# A two-helix minibinder against a bacterial SnoaL-like protein

The surface this binder covers is mostly β-strand, with a patch of the target's N-terminal helix to one side. Leucines and a phenylalanine offer hydrophobic contact, and charged side chains border them. The target is a bacterial SnoaL-like domain-containing protein, and the binder is a 63-residue minibinder that meets it with two helices.

Target sequence: MGSYAENDALGRRLHGALVAGDWSAIRAILAYDAQWTLPGDNRISGVVKGADAIVQRIQDIAAYGVRFDLTDILLSRTDMALAVHNTAERDGVMLDERLATICRVQGDKITSIETFLSDVDNMNAFFI

Starting binder: SKKEDAEEILEMFEDSYEFKKERVLEENKDESEDDKKKALFELENEYDEKFEKLLEIVRNILK

Backbone model:
Amino acid sequence: MGSYAENDALGRRLHGALVAGDWSAIRAILAYDAQWTLPGDNRISGVVKGADAIVQRIQDIAAYGVRFDLTDILLSRTDMALAVHNTAERDGVMLDERLATICRVQGDKITSIETFLSDVDNMNAFFI
Amino acid sequence: SKKEDAEEILEMFEDSYEFKKERVLEENKDESEDDKKKALFELENEYDEKFEKLLEIVRNILK
Repeated sequence: MGSYAENDALGRRLHGALVAGDWSAIRAILAYDAQWTLPGDNRISGVVKGADAIVQRIQDIAAYGVRFDLTDILLSRTDMALAVHNTAERDGVMLDERLATICRVQGDKITSIETFLSDVDNMNAFFI
Repeated sequence: SKKEDAEEILEMFEDSYEFKKERVLEENKDESEDDKKKALFELENEYDEKFEKLLEIVRNILK
């Protein structure tokens, strides 16, 4: 169980690594058996299991050219969530999503990730 | 459930605001009362703006 300050720092590490494309840094903060649930019905949606699979999905998303703008870190005693504004343009299709990605934290590792979106239809249209 | 997911996000948002208020007060503990109030007011304005954007997510959850 982390503190609010520790979870805030963990969220900033995660986002910083994401923007930098530092996949090994992202891998380092995930529990081996972590899972990530993404809504929608598209190429990147659904549940992925395992830290390596999570990192692969993040790489797949980044390959679409997404800009990940951190707008806030949300906190509880045990969890952290990234509030992010994702934008991209690809083949004339625009991505413009706000999302909250809740990360369950145990010790210094993320064990579970669940993402909530402002516009699932936009996600489905963009990630083809 | 969708209601539970929305409530969790909103509770986390409120908890983080309270934590940030505590952090602002600690970071400014040696400042004047007026400067402390100014720092808290600036945080409140940021919080109001962030809340409106968070509601876009909450509305979609509950849709």

All structures and binding effects here come from computation, and none has been measured. Each step mutates the best design so far and is compared with it.

## The helices along the target's strands

Step 1 combines Asp5Ser in the binder's first helix with Leu54Thr and Glu56Trp in its second. Asp5 lies against the target's Phe116 and near the like-charged Glu114, Leu54 grazes Leu74, and Glu56 forms a salt bridge with Arg98. With these mutations in place, the binder is predicted to bind far worse. Ser5 still meets Phe116, but Thr54 has no steady contact and Trp56 only brushes Ser118. The lost salt bridge or the more polar position 54 could contribute, though neither is isolated.

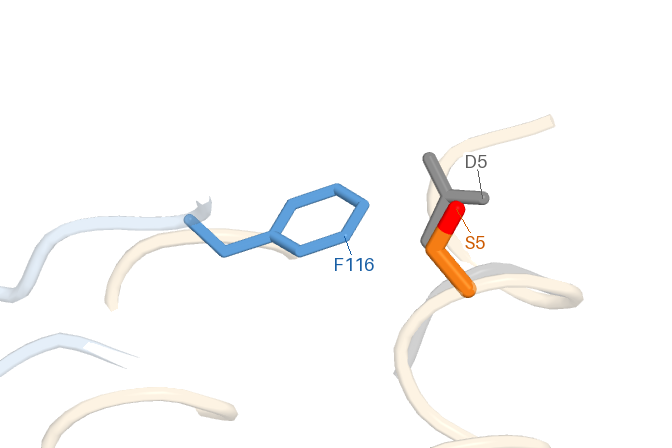
Asp5Ser beside the target's Phe116, with the old side chain gray, the new one orange and target residues blue. In every panel, a dashed line is a polar contact in that particular model; some don't hold up in repeat predictions, and the text doesn't count them.

Step 2 pairs Met12Glu with Glu56Tyr. Met12, in the first helix, nestles among the target's Leu74, Leu75, Asp79, Met80, Ala81 and Ile102, with a backbone-to-backbone hydrogen bond to Leu75. Glu56 pairs with Arg98. Here the mutations lower predicted binding sharply. No reliable placement emerges for the variant. A carboxylate in a largely hydrophobic site near Asp79 is a plausible cause, although Tyr56 may share the blame.

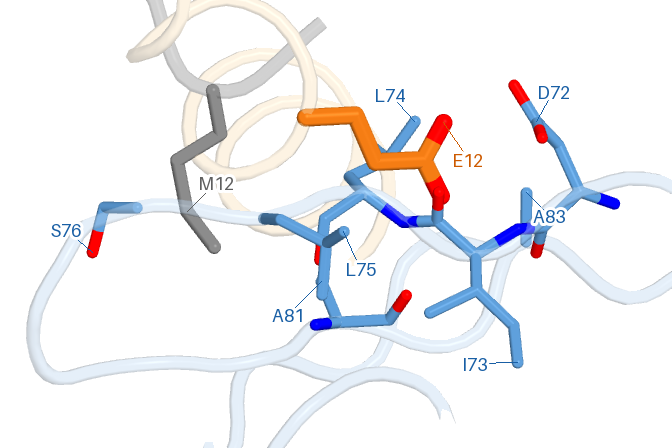
Met12Glu, laid onto the earlier design's pose, near the target's Leu74, Leu75, Ser76 and Ala81.

Step 3 makes Arg23Met, Lys53Arg and Asn60Leu. Arg23 forms a salt bridge with the target's Asp8, Lys53 rests against the like-charged Arg98, and Asn60 hydrogen-bonds to the backbone of Leu117. The variant is modelled to engage the target far less strongly than the best design so far. Its position is uncertain, but methionine and leucine cannot make the polar bonds they replace, and Arg53 keeps the charge that opposes Arg98.

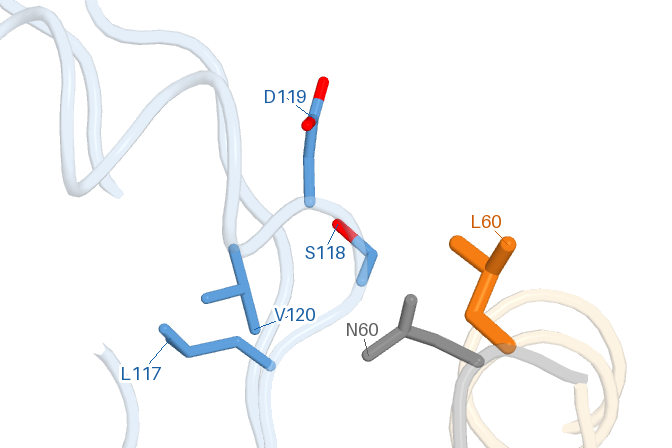
Asn60Leu beside the target's Leu117, Ser118, Asp119 and Val120.

Step 4 tries Asn60Asp alone. Near the end of the second helix, Asn60 touches the target's Leu117 and Ser118 as well as bonding to the Leu117 backbone. Should this mutation be adopted, the target is expected to be held much more weakly. Asp60 touches the same residues but loses the hydrogen bond. The shapes are nearly identical, so the likely cause is the exchange of an amide, which can donate a hydrogen bond, for a charged group that cannot.

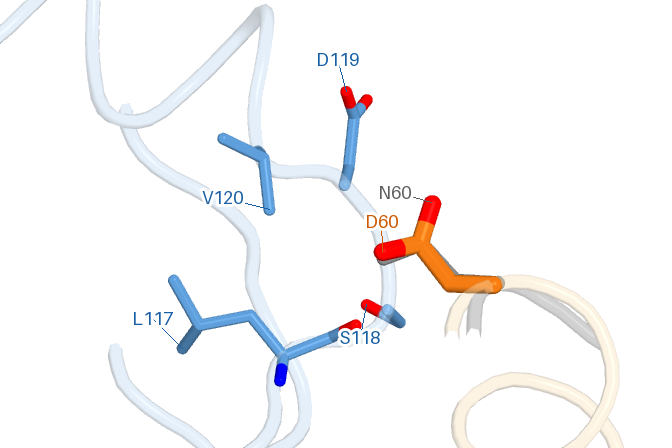
Asn60Asp with the target's Leu117 through Val120.

## The first helix and its neighbours

Step 5 brings together Ile9Met, Phe19Met and Lys53Arg. Ile9 leans on the target's Phe116, Phe19 on Tyr4, Ala5 and Leu75, and Lys53 on Arg98. With the three in place, predicted binding is far worse. The complex cannot be modelled with confidence. Flexible methionines may fill these sites less well than a branched chain and a ring, but the effects cannot be separated.

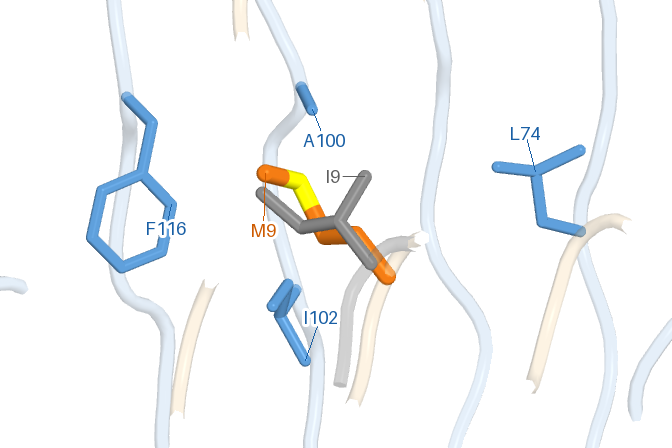
Ile9Met among the target's Leu74, Ala100, Ile102 and Phe116.

Step 6 is Glu8Asp. The binder's Glu8 touches the target's Ile102 and forms a salt bridge with Arg104, while sitting near the like-charged Asp79. Here the mutation keeps predicted binding about steady. The shorter side chain has no steady contact, and the binder's Ile9 picks up Ile102. Losing an attraction and a repulsion together may roughly cancel out. Glu8 stays.

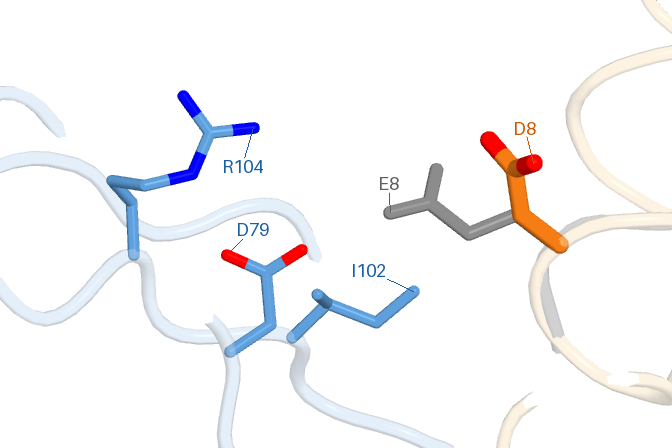
Glu8Asp near the target's Asp79, Ile102 and Arg104.

Step 7 tests Phe19Leu. The binder's ring spans Tyr4 and Ala5 on the target's helix and Leu75 on its strand. The Phe19Leu variant is computed to engage the target far less strongly. Leu19 reaches only Tyr4, which suggests that hydrophobicity is not enough and that a broad ring is needed to bridge helix and strand.

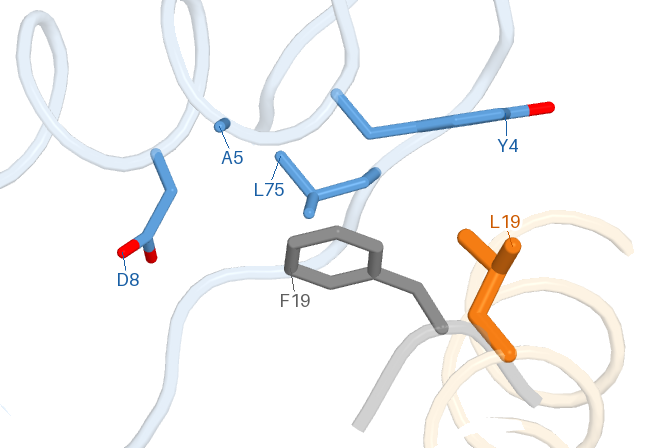
Phe19Leu facing the target's Tyr4, Ala5, Asp8 and Leu75.

Step 8 makes Lys20Arg, replacing a first-helix lysine that forms a salt bridge with the target's Asp72. With this mutation adopted, the target is predicted to be held more tightly. Arg20 pairs with the target's Asp8 instead and hydrogen-bonds to the backbone of Ile73. Its guanidinium group can serve several partners at once, which probably outweighs the nearby positive charge of Arg12. This becomes the best design so far.

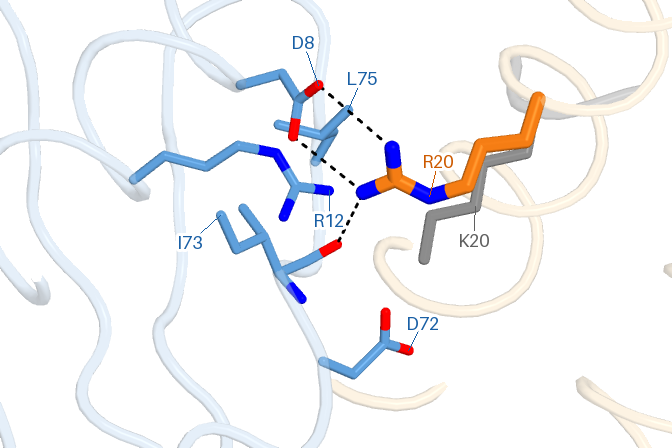
Lys20Arg among the target's Asp8, Arg12, Asp72 and Ile73.

Step 9 is Ser16Ala, at a binder position lying against the target's Leu74 and Leu75. With alanine in place, the binder is predicted to bind far worse. Ala16 touches both leucines still, but the binder shifts: its Met12 leaves Leu74, and its Glu8 gives up Arg104 and approaches the like-charged Glu114. The shift may account for the loss, though the contacts do not explain why removing a hydroxyl causes it.

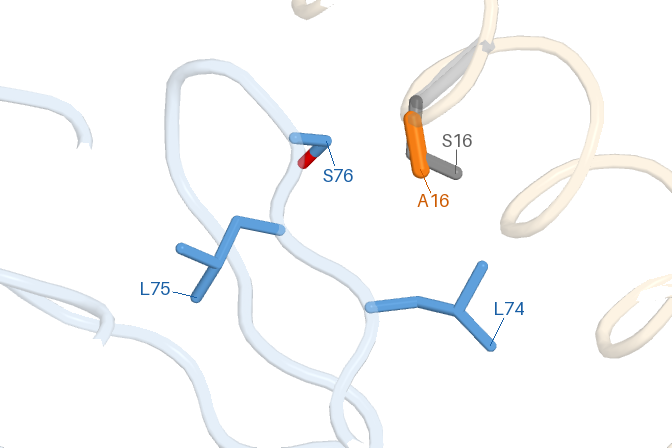
Ser16Ala near the target's Leu74, Leu75 and Ser76, with the old binder laid onto the new pose.

## The second helix and the strand around Arg98

Step 10 pairs Lys53Asp with Ile57Val. Lys53 sits against the target's like-charged Arg98, and Ile57 lies across Arg98, Leu99, Ala100 and Phe116. Here the pair raises predicted binding. Asp53 forms a salt bridge with Arg98, while Val57 keeps its predecessor's contacts apart from Ala100. The binder's Lys50 also trades its salt bridge with Asp72 for a bond to the Thr71 backbone. Turning repulsion into attraction is an appealing explanation, but neither mutation is tested alone. Both are carried forward.

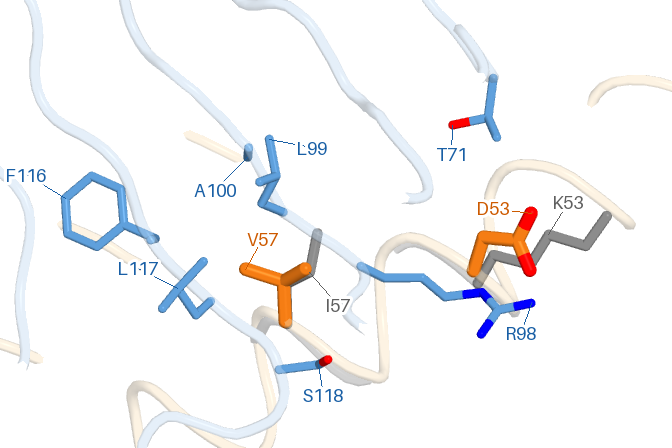
Lys53Asp and Ile57Val with the target's Arg98, Leu99, Ala100 and Phe116.

Step 11 tries Val57Leu, where the valine contacts the target's Arg98, Leu99 and Phe116. The variant is modelled to engage the target far less strongly than the best design so far. Leu57 gains Ala100 and Leu117 but leaves Arg98, and the binder's Leu54 and Glu56 lose nonpolar contact with Leu74 and Arg98, respectively. Since isoleucine served here earlier, shape may matter more than size, with branching close to the backbone preferred.

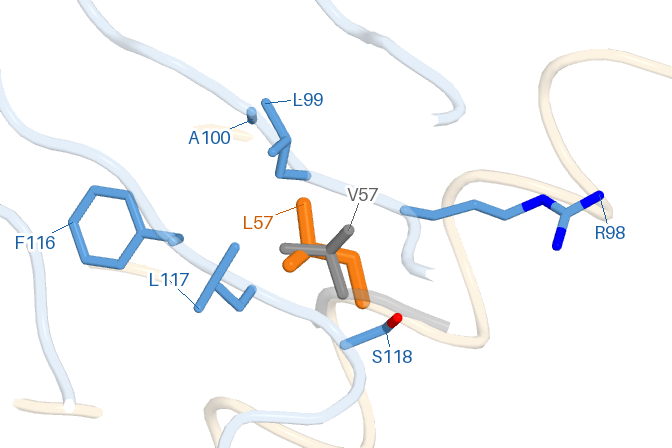
Val57Leu against the target's Arg98 to Ala100 and Phe116 to Ser118.

## Around Leu74, Leu75 and the target's helix

Step 12 combines Ser16Lys and Leu54Ile. Both original residues touch the target's Leu74, and Ser16 also meets Leu75. Should these be adopted, a much weaker hold on the target is expected. Lys16 bonds to Asp72 and the Ile73 backbone, and Ile54 moves to Arg98, Leu99, Phe116 and Leu117. However, the binder's Asp15 loses Tyr4, and Arg20 loses its salt bridge with the target's Asp8. Lys16 may be crowding Arg20, so that new contacts come at the expense of existing ones.

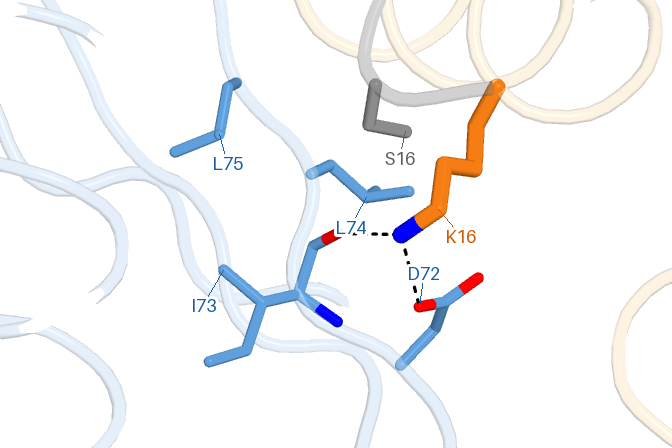
Ser16Lys beside the target's Asp72, Ile73, Leu74 and Leu75.

Step 13 makes Met12Tyr and Phe19Gln. Met12 fills the site between the target's Leu74 and Ala81, and Phe19 covers Tyr4, Ala5, Asp8 and Leu75. With both mutations in place, predicted binding is far worse. No dependable binding arrangement is found. Tyrosine may be too bulky and rigid for the methionine's site, and glutamine lacks the ring's hydrophobic face.

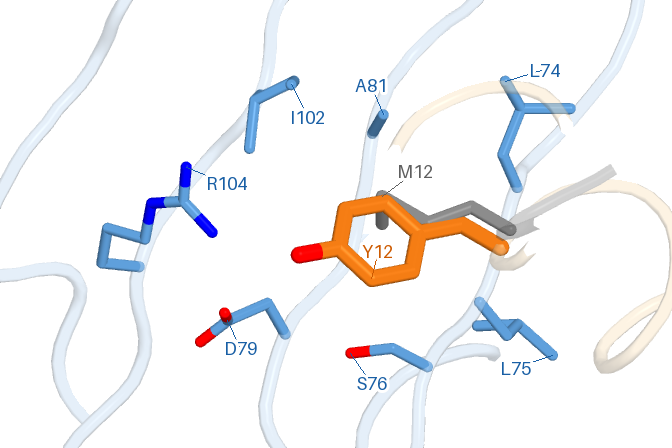
Met12Tyr, laid onto the earlier design's pose, near the target's Leu74, Leu75, Ala81 and Ile102.

Step 14 pairs Glu8Arg with Phe19Ile. The binder's Glu8 bridges to the target's Arg104 near Asp79, and Phe19 spans the target's helix and Leu75. Here the mutations lower predicted binding greatly. Arg8 touches only Ile102, and Ile19 keeps just Tyr4 and Leu75. The hydrogen bonds from the binder's Met12 to Leu75 and Asp15 to Tyr4 also disappear. This fits a need for the ring at position 19, though the charge reversal may contribute.

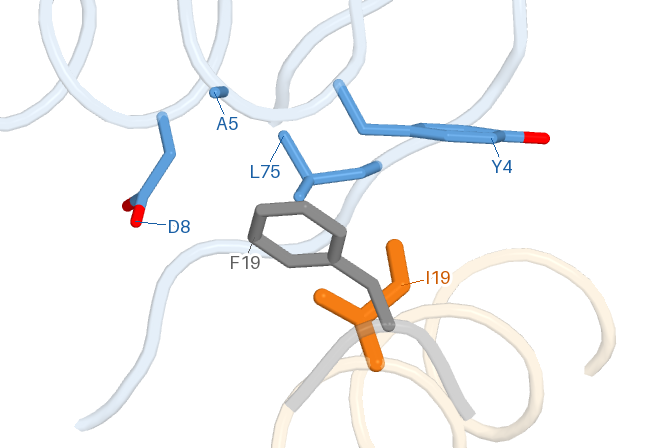
Phe19Ile facing the target's Tyr4, Ala5, Asp8 and Leu75.

Step 15 makes Phe13Ala, Arg20Lys and Glu56Ala. Phe13 rests on the target's Leu74, Arg20 bonds to Asp8 and the Ile73 backbone, and Glu56 pairs with Arg98. This variant is computed to engage the target less strongly. Ala13 hardly reaches Leu74, Ala56 loses the salt bridge, and Lys20 keeps Ile73 but swaps Asp8 for Asp72. The binder's Met12 also loses Leu75. The decline agrees with the preference for arginine in step 8, although the alanines may add to it.

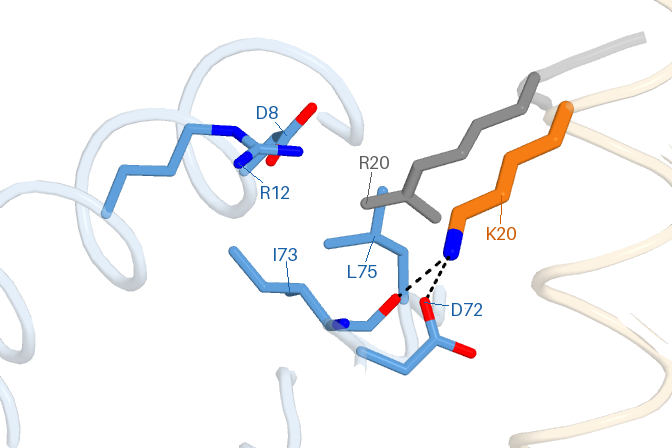
Arg20Lys among the target's Asp8, Arg12, Asp72 and Ile73.

Step 16 combines Asp15Asn, Ser16Ala and Glu56Ala. Asp15 hydrogen-bonds to the target's Tyr4, Ser16 touches Leu74 and Leu75, and Glu56 pairs with Arg98. With the set adopted, the target is predicted to be held more tightly. Asn15 stays against Tyr4 and now hydrogen-bonds to the Leu75 backbone, Ala16 contacts Leu75, and Ala56 only skims Arg98 and Ser118. The new backbone bond may help, and Asp53 may make Glu56 dispensable, but no mutation is isolated. Ser16Ala fared badly alone in step 9, so its effect seems to depend on context or be outweighed. All three are carried forward.

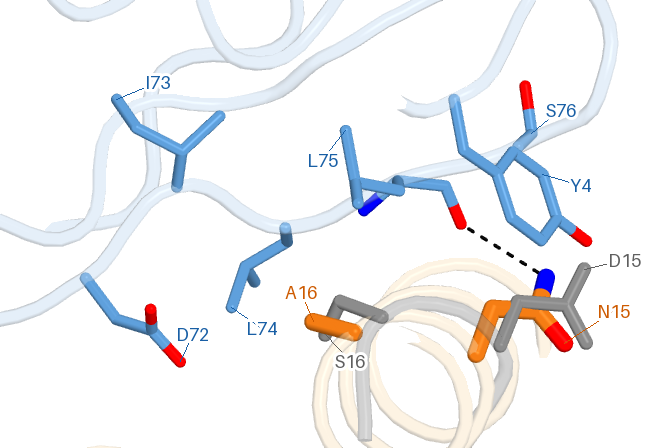
Asp15Asn and Ser16Ala beside the target's Tyr4, Leu74, Leu75 and Ser76.

## The strand from Thr71 to Leu74

Step 17 pairs Phe13Tyr with Leu54Met. Phe13 lies on the target's Leu74, while Leu54 makes only glancing contact with Leu74 and Ala100. With these in place, the binder is predicted to bind worse. Met54 settles against Leu74, but Tyr13 nearly loses it, and the binder's Val57 leaves Arg98. The added hydroxyl may be unwelcome beside this hydrophobic patch, or the methionine may nudge the second helix.

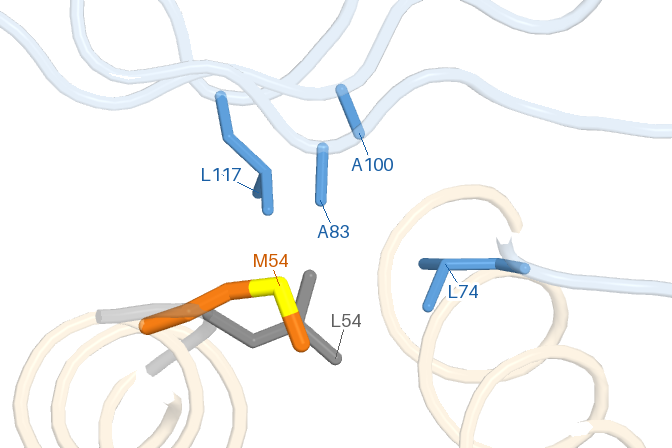
Leu54Met near the target's Leu74, Ala83, Ala100 and Leu117.

Step 18 makes Tyr47His, Lys50Arg and Val57Gly in the second helix. Tyr47 hydrogen-bonds to the target's Asp72, Lys50 to the Thr71 backbone, and Val57 contacts Arg98, Leu99, Phe116 and Leu117. Here the mutations lower predicted binding steeply. The binder shifts, His47 and Gly57 make no steady contact, and Arg50 ends up with Asp79 and Glu114, near the like-charged Arg104. Glycine removes a hydrophobic contact and tends to destabilize helices, which may compound the lost hydrogen bonds.

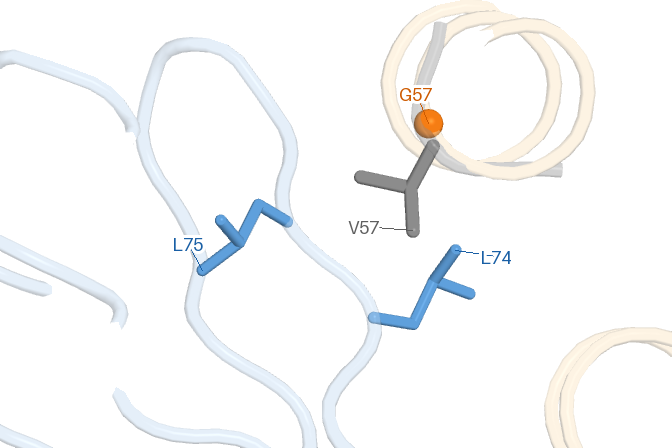
Val57Gly with the target's Leu74 and Leu75, the old binder laid onto the new pose.

## The overall best design

The design from step 16 is the best overall, carrying Asp15Asn, Ser16Ala, Lys20Arg, Lys53Asp, Glu56Ala and Ile57Val. It is predicted to bind far better than the starting design, with a confidently modelled interface.

Final binder: SKKEDAEEILEMFENAYEFRKERVLEENKDESEDDKKKALFELENEYDEKFEDLLAVVRNILK

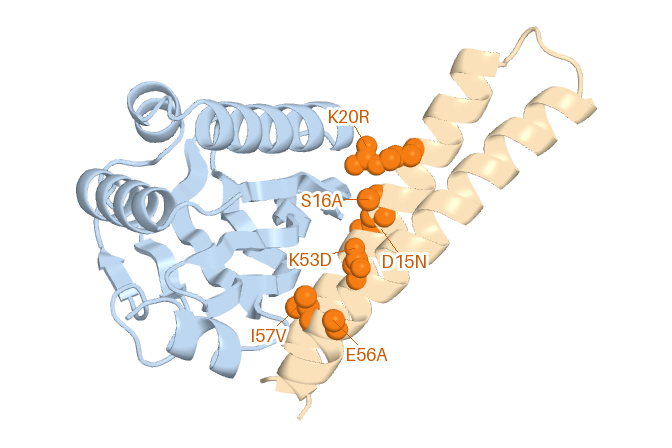
The whole final complex, with the target pale blue, the binder pale orange and side chains that differ from the start as orange spheres.

## What this target wants from a binder

On the binder's first helix, the predictions favor a phenylalanine at position 19 bridging the target's Tyr4 and Leu75, and an arginine at 20 reaching Asp8, Asp72 and the Ile73 backbone. Both preferences rest on single mutations. Evidence from combinations supports a flexible, hydrophobic Met12 and a Phe13 against the target's Leu74, and Asn15 with a small residue at 16 against Leu75. The binder's Glu8 can be shortened with little predicted effect.

On the second helix, they favor an acid at 53 facing the target's Arg98, together with valine at 57 against Leu99 and Phe116, and an amide at 60 for the Leu117 backbone. The binder's Tyr47 and Lys50 add hydrogen bonds to Asp72 and Thr71, though their separate value is untested.

The clearest things to avoid are leucine at binder positions 19 or 57, aspartate at 60, and Ser16Ala on its own. Variants with a charged or aromatic residue at 12, lysine at 16 or glycine at 57 are also predicted to bind much worse, though always alongside other mutations. Overall, the predictions favor closely fitted hydrophobic side chains, flanked by polar groups that match the target's charges and exposed backbone.